# Minibinder designs against an Rrf2 family transcriptional regulator

The target is an Rrf2 family transcriptional regulator.

Target sequence: MMISTKGRYALRVMTDLAQHGTGDFIPLKEISARQGISLKYLESIMTILSKGHMVRSASGKGGGYCLIKSPEEYRVGDILRLTEGDLAPVACLAPDTKKCDLTNECYTLPFWKGLGDAINEYLDGHTLADLVSGSSMQHCTASHDNN

Starting binder, the first reference: GEYPPLTLSEFFALLDEIDPDIAERLFASKNFSEEDDDEDGNIVIVRFEHKGNTIKIIVYEDEDTGIVIIEVNGEEMELSALEAAQYLVDLFNQ

Co-folded model of the target and the binder:
Amino acid sequence: MMISTKGRYALRVMTDLAQHGTGDFIPLKEISARQGISLKYLESIMTILSKGHMVRSASGKGGGYCLIKSPEEYRVGDILRLTEGDLAPVACLAPDTKKCDLTNECYTLPFWKGLGDAINEYLDGHTLADLVSGSSMQHCTASHDNN
Amino acid sequence: GEYPPLTLSEFFALLDEIDPDIAERLFASKNFSEEDDDEDGNIVIVRFEHKGNTIKIIVYEDEDTGIVIIEVNGEEMELSALEAAQYLVDLFNQ
Repeated sequence: MMISTKGRYALRVMTDLAQHGTGDFIPLKEISARQGISLKYLESIMTILSKGHMVRSASGKGGGYCLIKSPEEYRVGDILRLTEGDLAPVACLAPDTKKCDLTNECYTLPFWKGLGDAINEYLDGHTLADLVSGSSMQHCTASHDNN
Repeated sequence: GEYPPLTLSEFFALLDEIDPDIAERLFASKNFSEEDDDEDGNIVIVRFEHKGNTIKIIVYEDEDTGIVIIEVNGEEMELSALEAAQYLVDLFNQ
């Protein structure tokens, strides 16, 4: 399992909305400028988030995006599952894929399930509010010290 | 088969499909910029520098061609969307 650019940028966008107010619509160009994300790429992310009921949009003058609930009500795992489809560590565990034909004979499957459970526990144990309340907000770039 | 994207957003979707990390590297590239040209309608130009080369990606969003223009130091290449996406993946992975 690898978290794609789309998943990482979705989290950056959601934290940006959380930081700049849940009651105000924020223009996409402002998010694009602050985060250093292509406006056209960001449009595709916001479509995913809007269809997943993670944000509210308003068109026209004064329009933009805002959160639909408090930052503590968003689980990181829910956001990432929306952008990544699933977070299974191996294909055999993915909910929308054909099960491995060797399920009864695969001695490593319980091990992979345990890993998947640990990943889900970690991601579901963190909220958007937890990300924003860190010591300082870090840009999600190619530089990675902890992930 | 060729993907005939009509927009820059669709081109980025194709790029993500081939390599999910290339878009971030493109956006972090030196002197990256993105311009939506309203003069001729729907021309979007992405500019960046890579290893001393000045590179442009030009997408004609109002045309039904599936053609992406990549310009390297002023020299243009007309490519299919798939060829252009593969060119960028190869460029960032060399």

All structures and rankings here are computed predictions, not experimental measurements.

## Leu8Ile

Leu8Ile ranks worse than the reference. Leu8, in the binder's first helix, rests against target Lys40, and with isoleucine the binder has no reliably predicted placement. Branching closer to the backbone may fit less well in this setting.

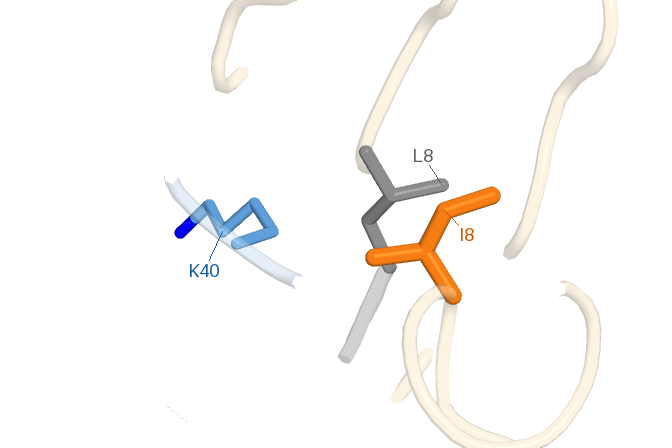
Leu8Ile beside target Lys40, with the old side chain in gray, the new one in orange and the target in blue. The close-ups each come from a single predicted structure, whose polar contacts are dashed; the discussion ignores those that don't recur across predictions.

## Glu24Leu

With Glu24Leu, the design ranks far worse. Glu24, in the binder's second helix, forms a salt bridge with target Arg8 and touches target Thr5 and Tyr9. The mutant's binding mode is uncertain, plausibly because leucine offers the arginine no opposite charge.

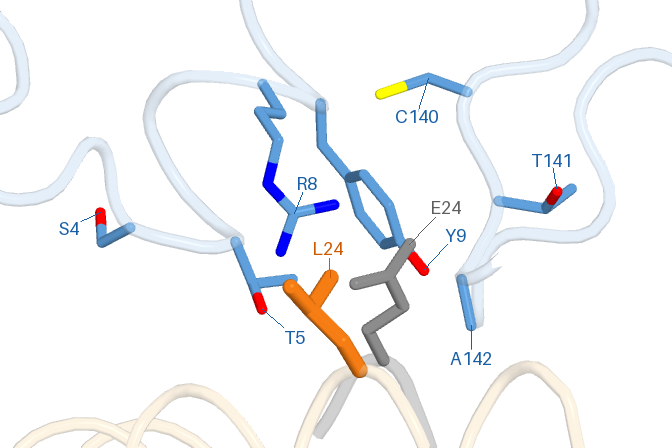
Glu24Leu overlaid on the reference pose, near target Thr5, Arg8 and Tyr9.

## Pro20His

Pro20His also ranks far worse. From the loop between the binder's first two helices, Pro20 touches target Ser4 and hydrogen-bonds through its backbone to target Thr5. No dependable complex emerges with histidine, so proline's rigidity may be what positions this loop.

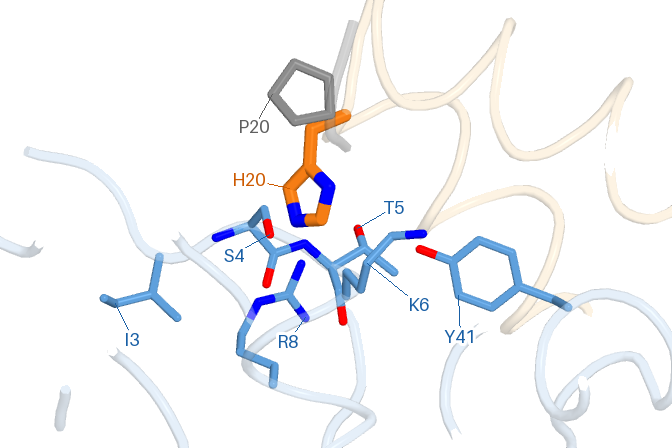
Pro20His placed on the reference pose, with target Ser4, Thr5 and their neighbors.

## Phe32Asn

The Phe32Asn design ranks far worse than the reference. Phe32 lies in a binder loop against target Ser38. The smaller, polar asparagine leaves the docking unresolved, suggesting that the ring helps cover the target or supports the binder's own fold.

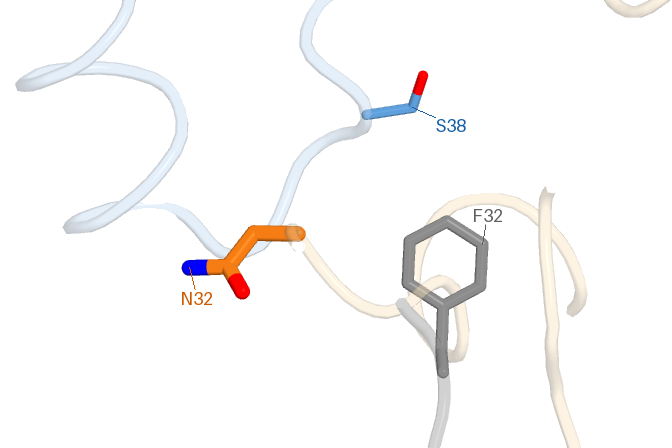
Phe32Asn superimposed on the reference pose beside target Ser38.

## Phe12Tyr

Phe12Tyr ranks far worse, although it adds only a hydroxyl. Phe12, in the binder's first helix, nestles among target Ser38, Lys40 and Tyr41. There may be no room or partner for a polar tip, but the mutant complex is too uncertain to confirm this.

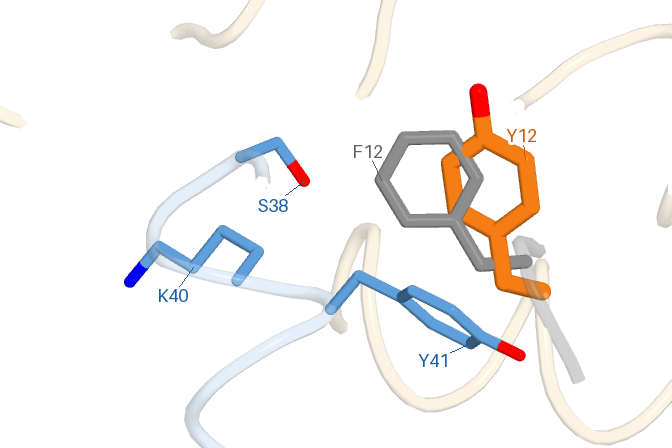
Phe12Tyr among target Ser38, Lys40 and Tyr41.

## Phe27Trp

Phe27Trp ranks far worse, and the starting binder remains the reference. Phe27 reaches from the binder's second helix to target Tyr9, Ser38 and Tyr41. Tryptophan yields no convincing placement, perhaps because its larger ring system crowds this space.

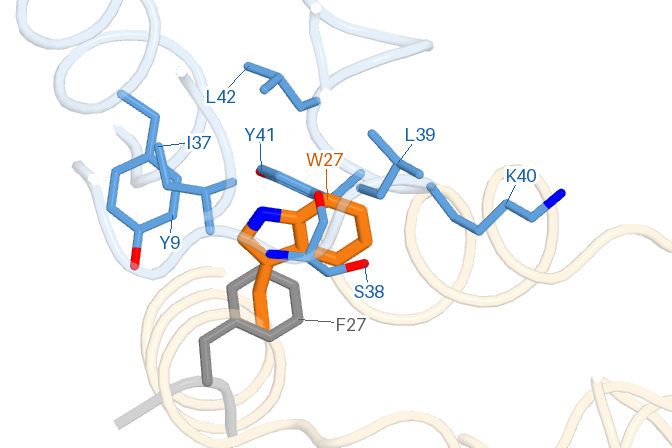
Phe27Trp overlaid on the reference pose, near target Tyr9, Ser38 and Tyr41.

## Ala23Leu

Ala23Leu ranks far better and becomes the reference. In the binder's second helix, Ala23 touches only target Tyr41, whereas leucine also reaches target Thr5. The longer nonpolar side chain probably fills space that alanine leaves open.

Other contacts shift too. Binder Asp16 trades its hydrogen bond to target Tyr41 for bonds to the side chain and backbone of Thr5. Binder Ser9 moves its hydrogen bond from the target's Lys40 backbone to Ser44, and binder Phe12 loses contact with target Ser38.

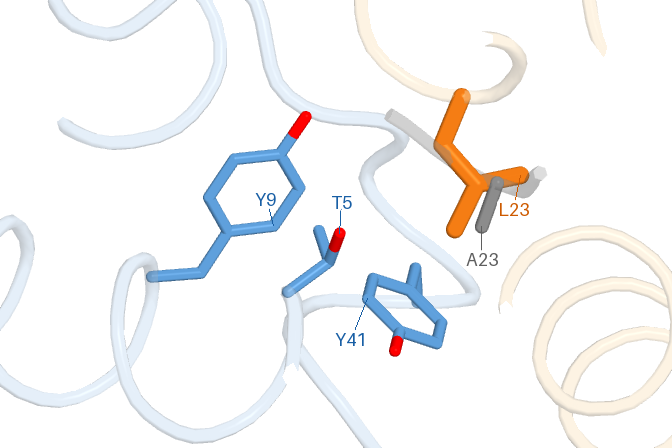
Ala23Leu with target Thr5, Tyr9 and Tyr41.

## Glu34Pro

Against the new reference, Glu34Pro ranks far worse. Glu34, on the binder's first strand, lies along target Ser38, Leu39 and Lys40, hydrogen-bonding to the serine and to the backbone of the other two. Proline lacks the carboxylate and tends to disrupt strands, and either effect could explain why the prediction settles on no clear arrangement.

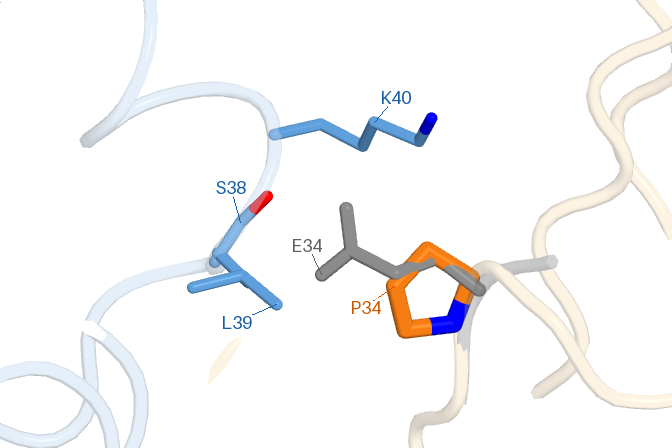
Glu34Pro set on the reference pose beside target Ser38, Leu39 and Lys40.

## Asp16His + Glu34Gln

Together, Asp16His + Glu34Gln rank far worse. The binder gives up the carboxylates that hydrogen-bond to target Thr5 and to the target's Ser38 to Lys40 segment, and it can no longer be placed reliably. Losing negative charge is a plausible cause, but the effects of the two mutations cannot be separated.

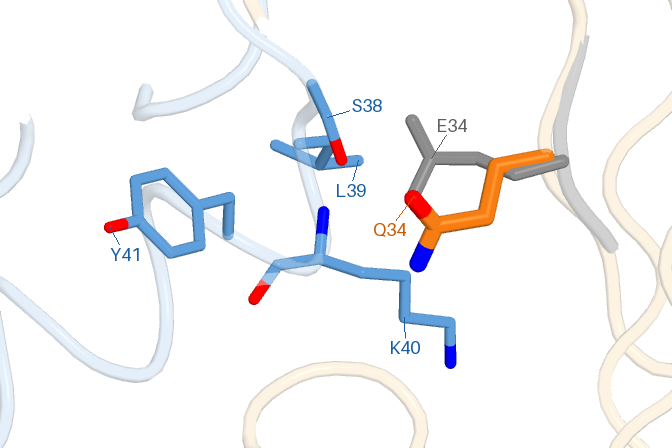
Glu34Gln overlaid on the reference pose, with target Ser38 through Tyr41.

## Leu8Ile + Glu24Asp

Leu8Ile + Glu24Asp ranks better, and both mutations carry forward. Binder Ile8 keeps leucine's contact with target Lys40. In the Leu23 reference, binder Glu24 hydrogen-bonds to target Tyr9 and pairs with target Arg12; the shorter aspartate still bonds to Tyr9 but pairs with Arg8. Binder Glu34 loses its packing against target Leu39 and its bond to the Lys40 backbone.

Since Leu8Ile alone ranks worse in the starting binder, aspartate is a tempting explanation. The background has changed, however, so neither mutation can take the credit alone.

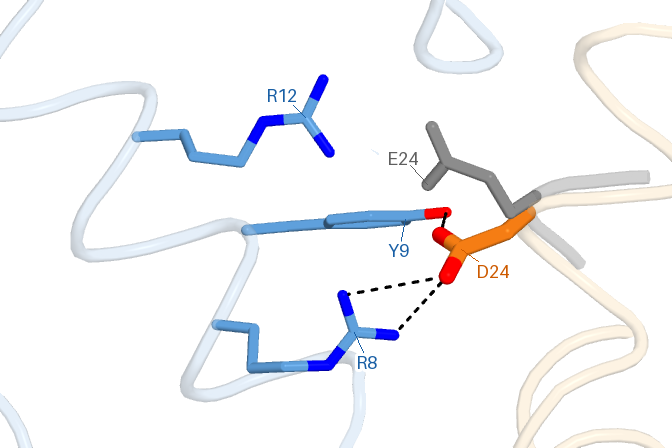
Glu24Asp with target Arg8, Tyr9 and Arg12.

## Asp24Glu + Glu34Lys

The Asp24Glu + Glu34Lys design ranks far worse, and its docking is uncertain. One mutation restores the longer acid near target Arg8 and Tyr9. The other puts a positive charge where binder Glu34 accepts hydrogen bonds from target Ser38 and the Leu39 backbone. Repulsion from nearby target Lys40 is plausible, though this pair does not isolate it.

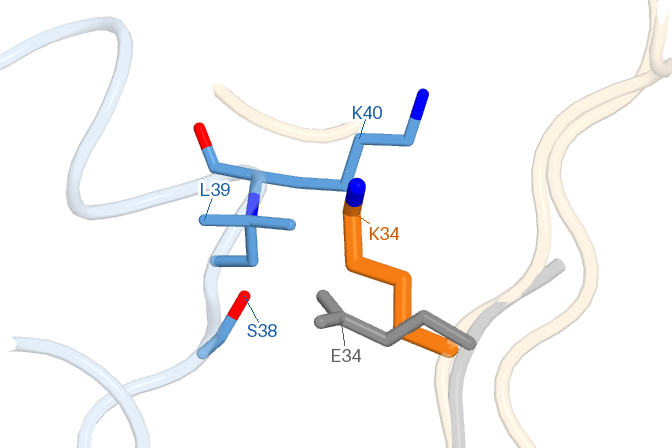
Glu34Lys superimposed on the reference pose, near target Ser38, Leu39 and Lys40.

## Phe27Ile

Phe27Ile ranks far worse than the reference. Binder Phe27 now touches target Ile37 as well as Tyr9, Ser38 and Tyr41. Isoleucine is also nonpolar yet gives no trustworthy complex, which suggests that the ring's flat shape and reach matter.

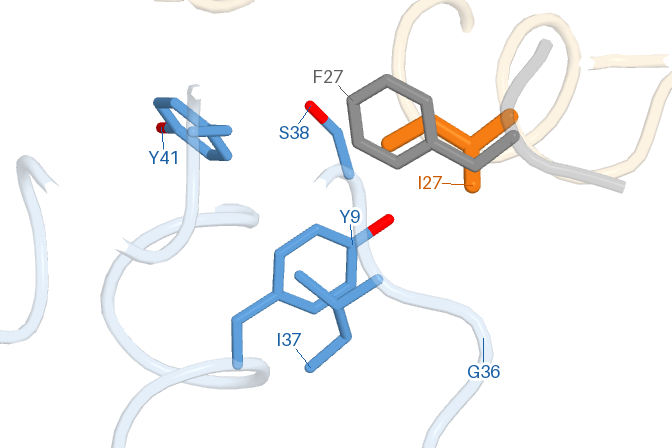
Phe27Ile among target Tyr9, Ile37, Ser38 and Tyr41.

## Ala13Asp

Ala13Asp ranks better and joins the reference. Ala13, in the binder's first helix, only grazes target Tyr41. Aspartate hydrogen-bonds to that tyrosine and forms a salt bridge with target Lys6, so the gain likely comes from giving these polar groups a partner.

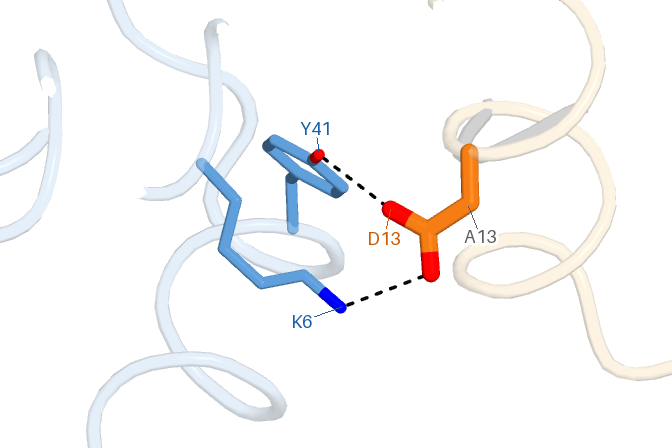
Ala13Asp with target Lys6 and Tyr41.

## Asp13Leu

At the same position, Asp13Leu ranks far worse. Leucine still lies against target Tyr41, but the hydrogen bond and the salt bridge to target Lys6 are gone. Nonpolar contact appears to be a poor substitute for them.

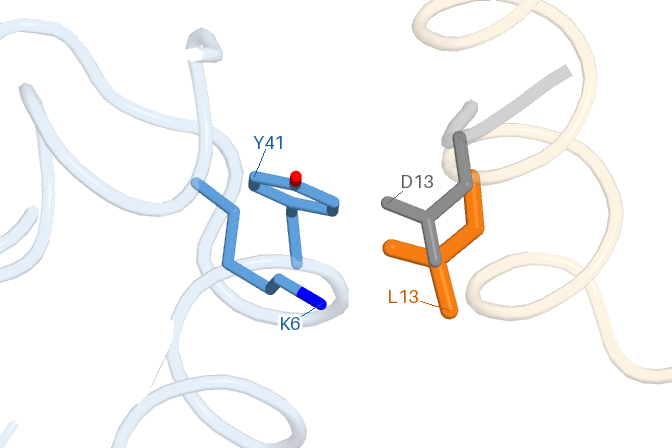
Asp13Leu beside target Lys6 and Tyr41.

## Asp36Glu

Asp36Glu ranks about the same, so the reference keeps aspartate. Either acid forms a salt bridge from the binder's first strand to target Lys40. The flexible lysine probably accommodates the difference in length.

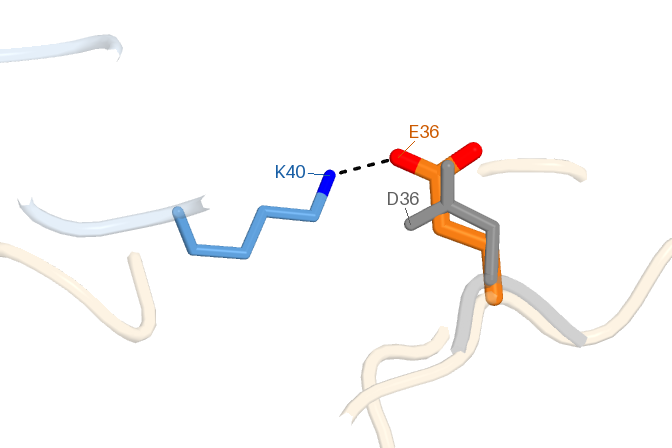
Asp36Glu next to target Lys40.

## Asp13Ala + Glu34Met

With Asp13Ala + Glu34Met, the design ranks far worse and has no well-defined binding mode. Alanine gives up the polar contacts with target Lys6 and Tyr41, while methionine is ill suited to hydrogen-bond with target Ser38 and the Leu39 backbone. Both probably contribute: the first undoes a favorable mutation, and the second is the only difference from the earlier Ala13 reference, which does dock clearly.

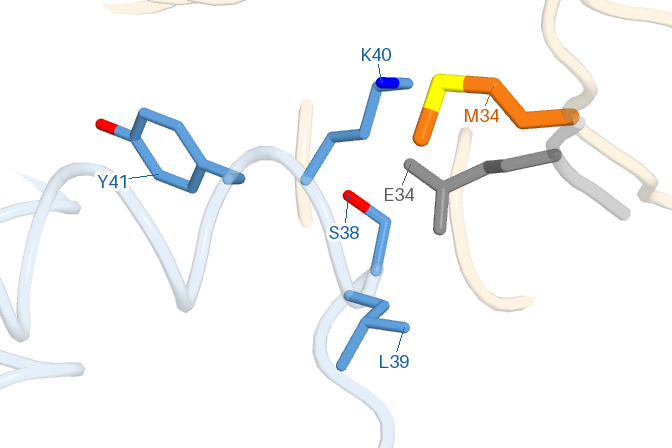
Glu34Met with target Ser38, Leu39, Lys40 and Tyr41.

## Phe27Ser

Phe27Ser ranks worse and is not kept. Serine replaces the ring's packing against target Tyr9, Ile37, Ser38 and Tyr41 with a hydrogen bond to the target's Gly36 backbone, and binder Asp24 gains a salt bridge to target Arg12. These polar contacts may partly compensate, which would explain a smaller drop than with isoleucine or tryptophan.

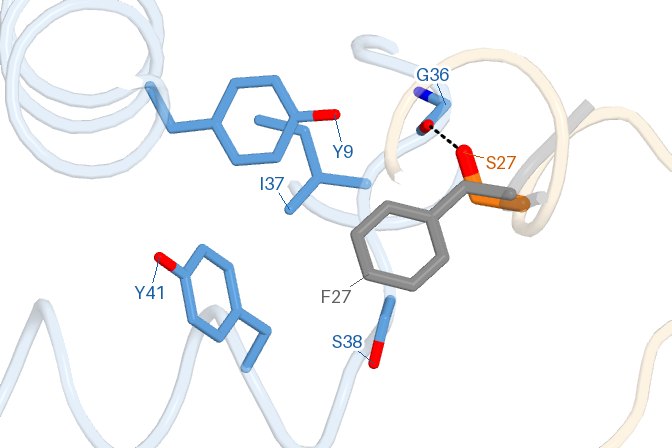
Phe27Ser among target Tyr9, Gly36, Ile37, Ser38 and Tyr41.

## Leu8Ile + Ala13Asp + Ala23Leu + Glu24Asp

The best design overall carries Leu8Ile + Ala13Asp + Ala23Leu + Glu24Asp. It ranks far better than the starting binder, and its interface is predicted with confidence.

Final binder: GEYPPLTISEFFDLLDEIDPDILDRLFASKNFSEEDDDEDGNIVIVRFEHKGNTIKIIVYEDEDTGIVIIEVNGEEMELSALEAAQYLVDLFNQ

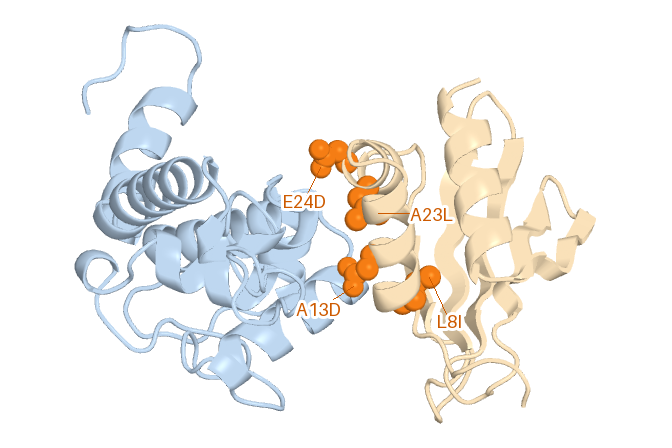
The final complex, with the target in pale blue, the binder in pale orange and side chains that differ from the start as orange spheres.

## What the predictions favor

The predictions favor a closely fitted nonpolar center around target Tyr41. On the binder, that means leucine at 23, spanning target Thr5 and Tyr41, and phenylalanine at 12 and 27. Binder Phe32 beside target Ser38 is worth keeping, as is Pro20, which touches target Met2 in the final complex.

Around that center, they favor acidic binder residues facing the target's basic side chains and hydrogen-bond donors. Asp13 meets target Lys6 and Tyr41, Asp24 meets target Arg8 and Tyr9, and Glu34 meets target Ser38 and the Leu39 backbone. Either acid serves at 36, opposite target Lys40. Binder Asp16 bonds to target Thr5, although it is never varied alone, and the case for Ile8 over leucine remains unsettled.

The changes to avoid in the binder are leucine in place of the acids at 13 or 24, tyrosine at 12, histidine at 20, asparagine at 32, and a larger, branched or small polar side chain at 27. Every design that replaces Glu34 also ranks far worse, though only proline is tried as a single mutation of the reference, so the predictions support keeping that carboxylate.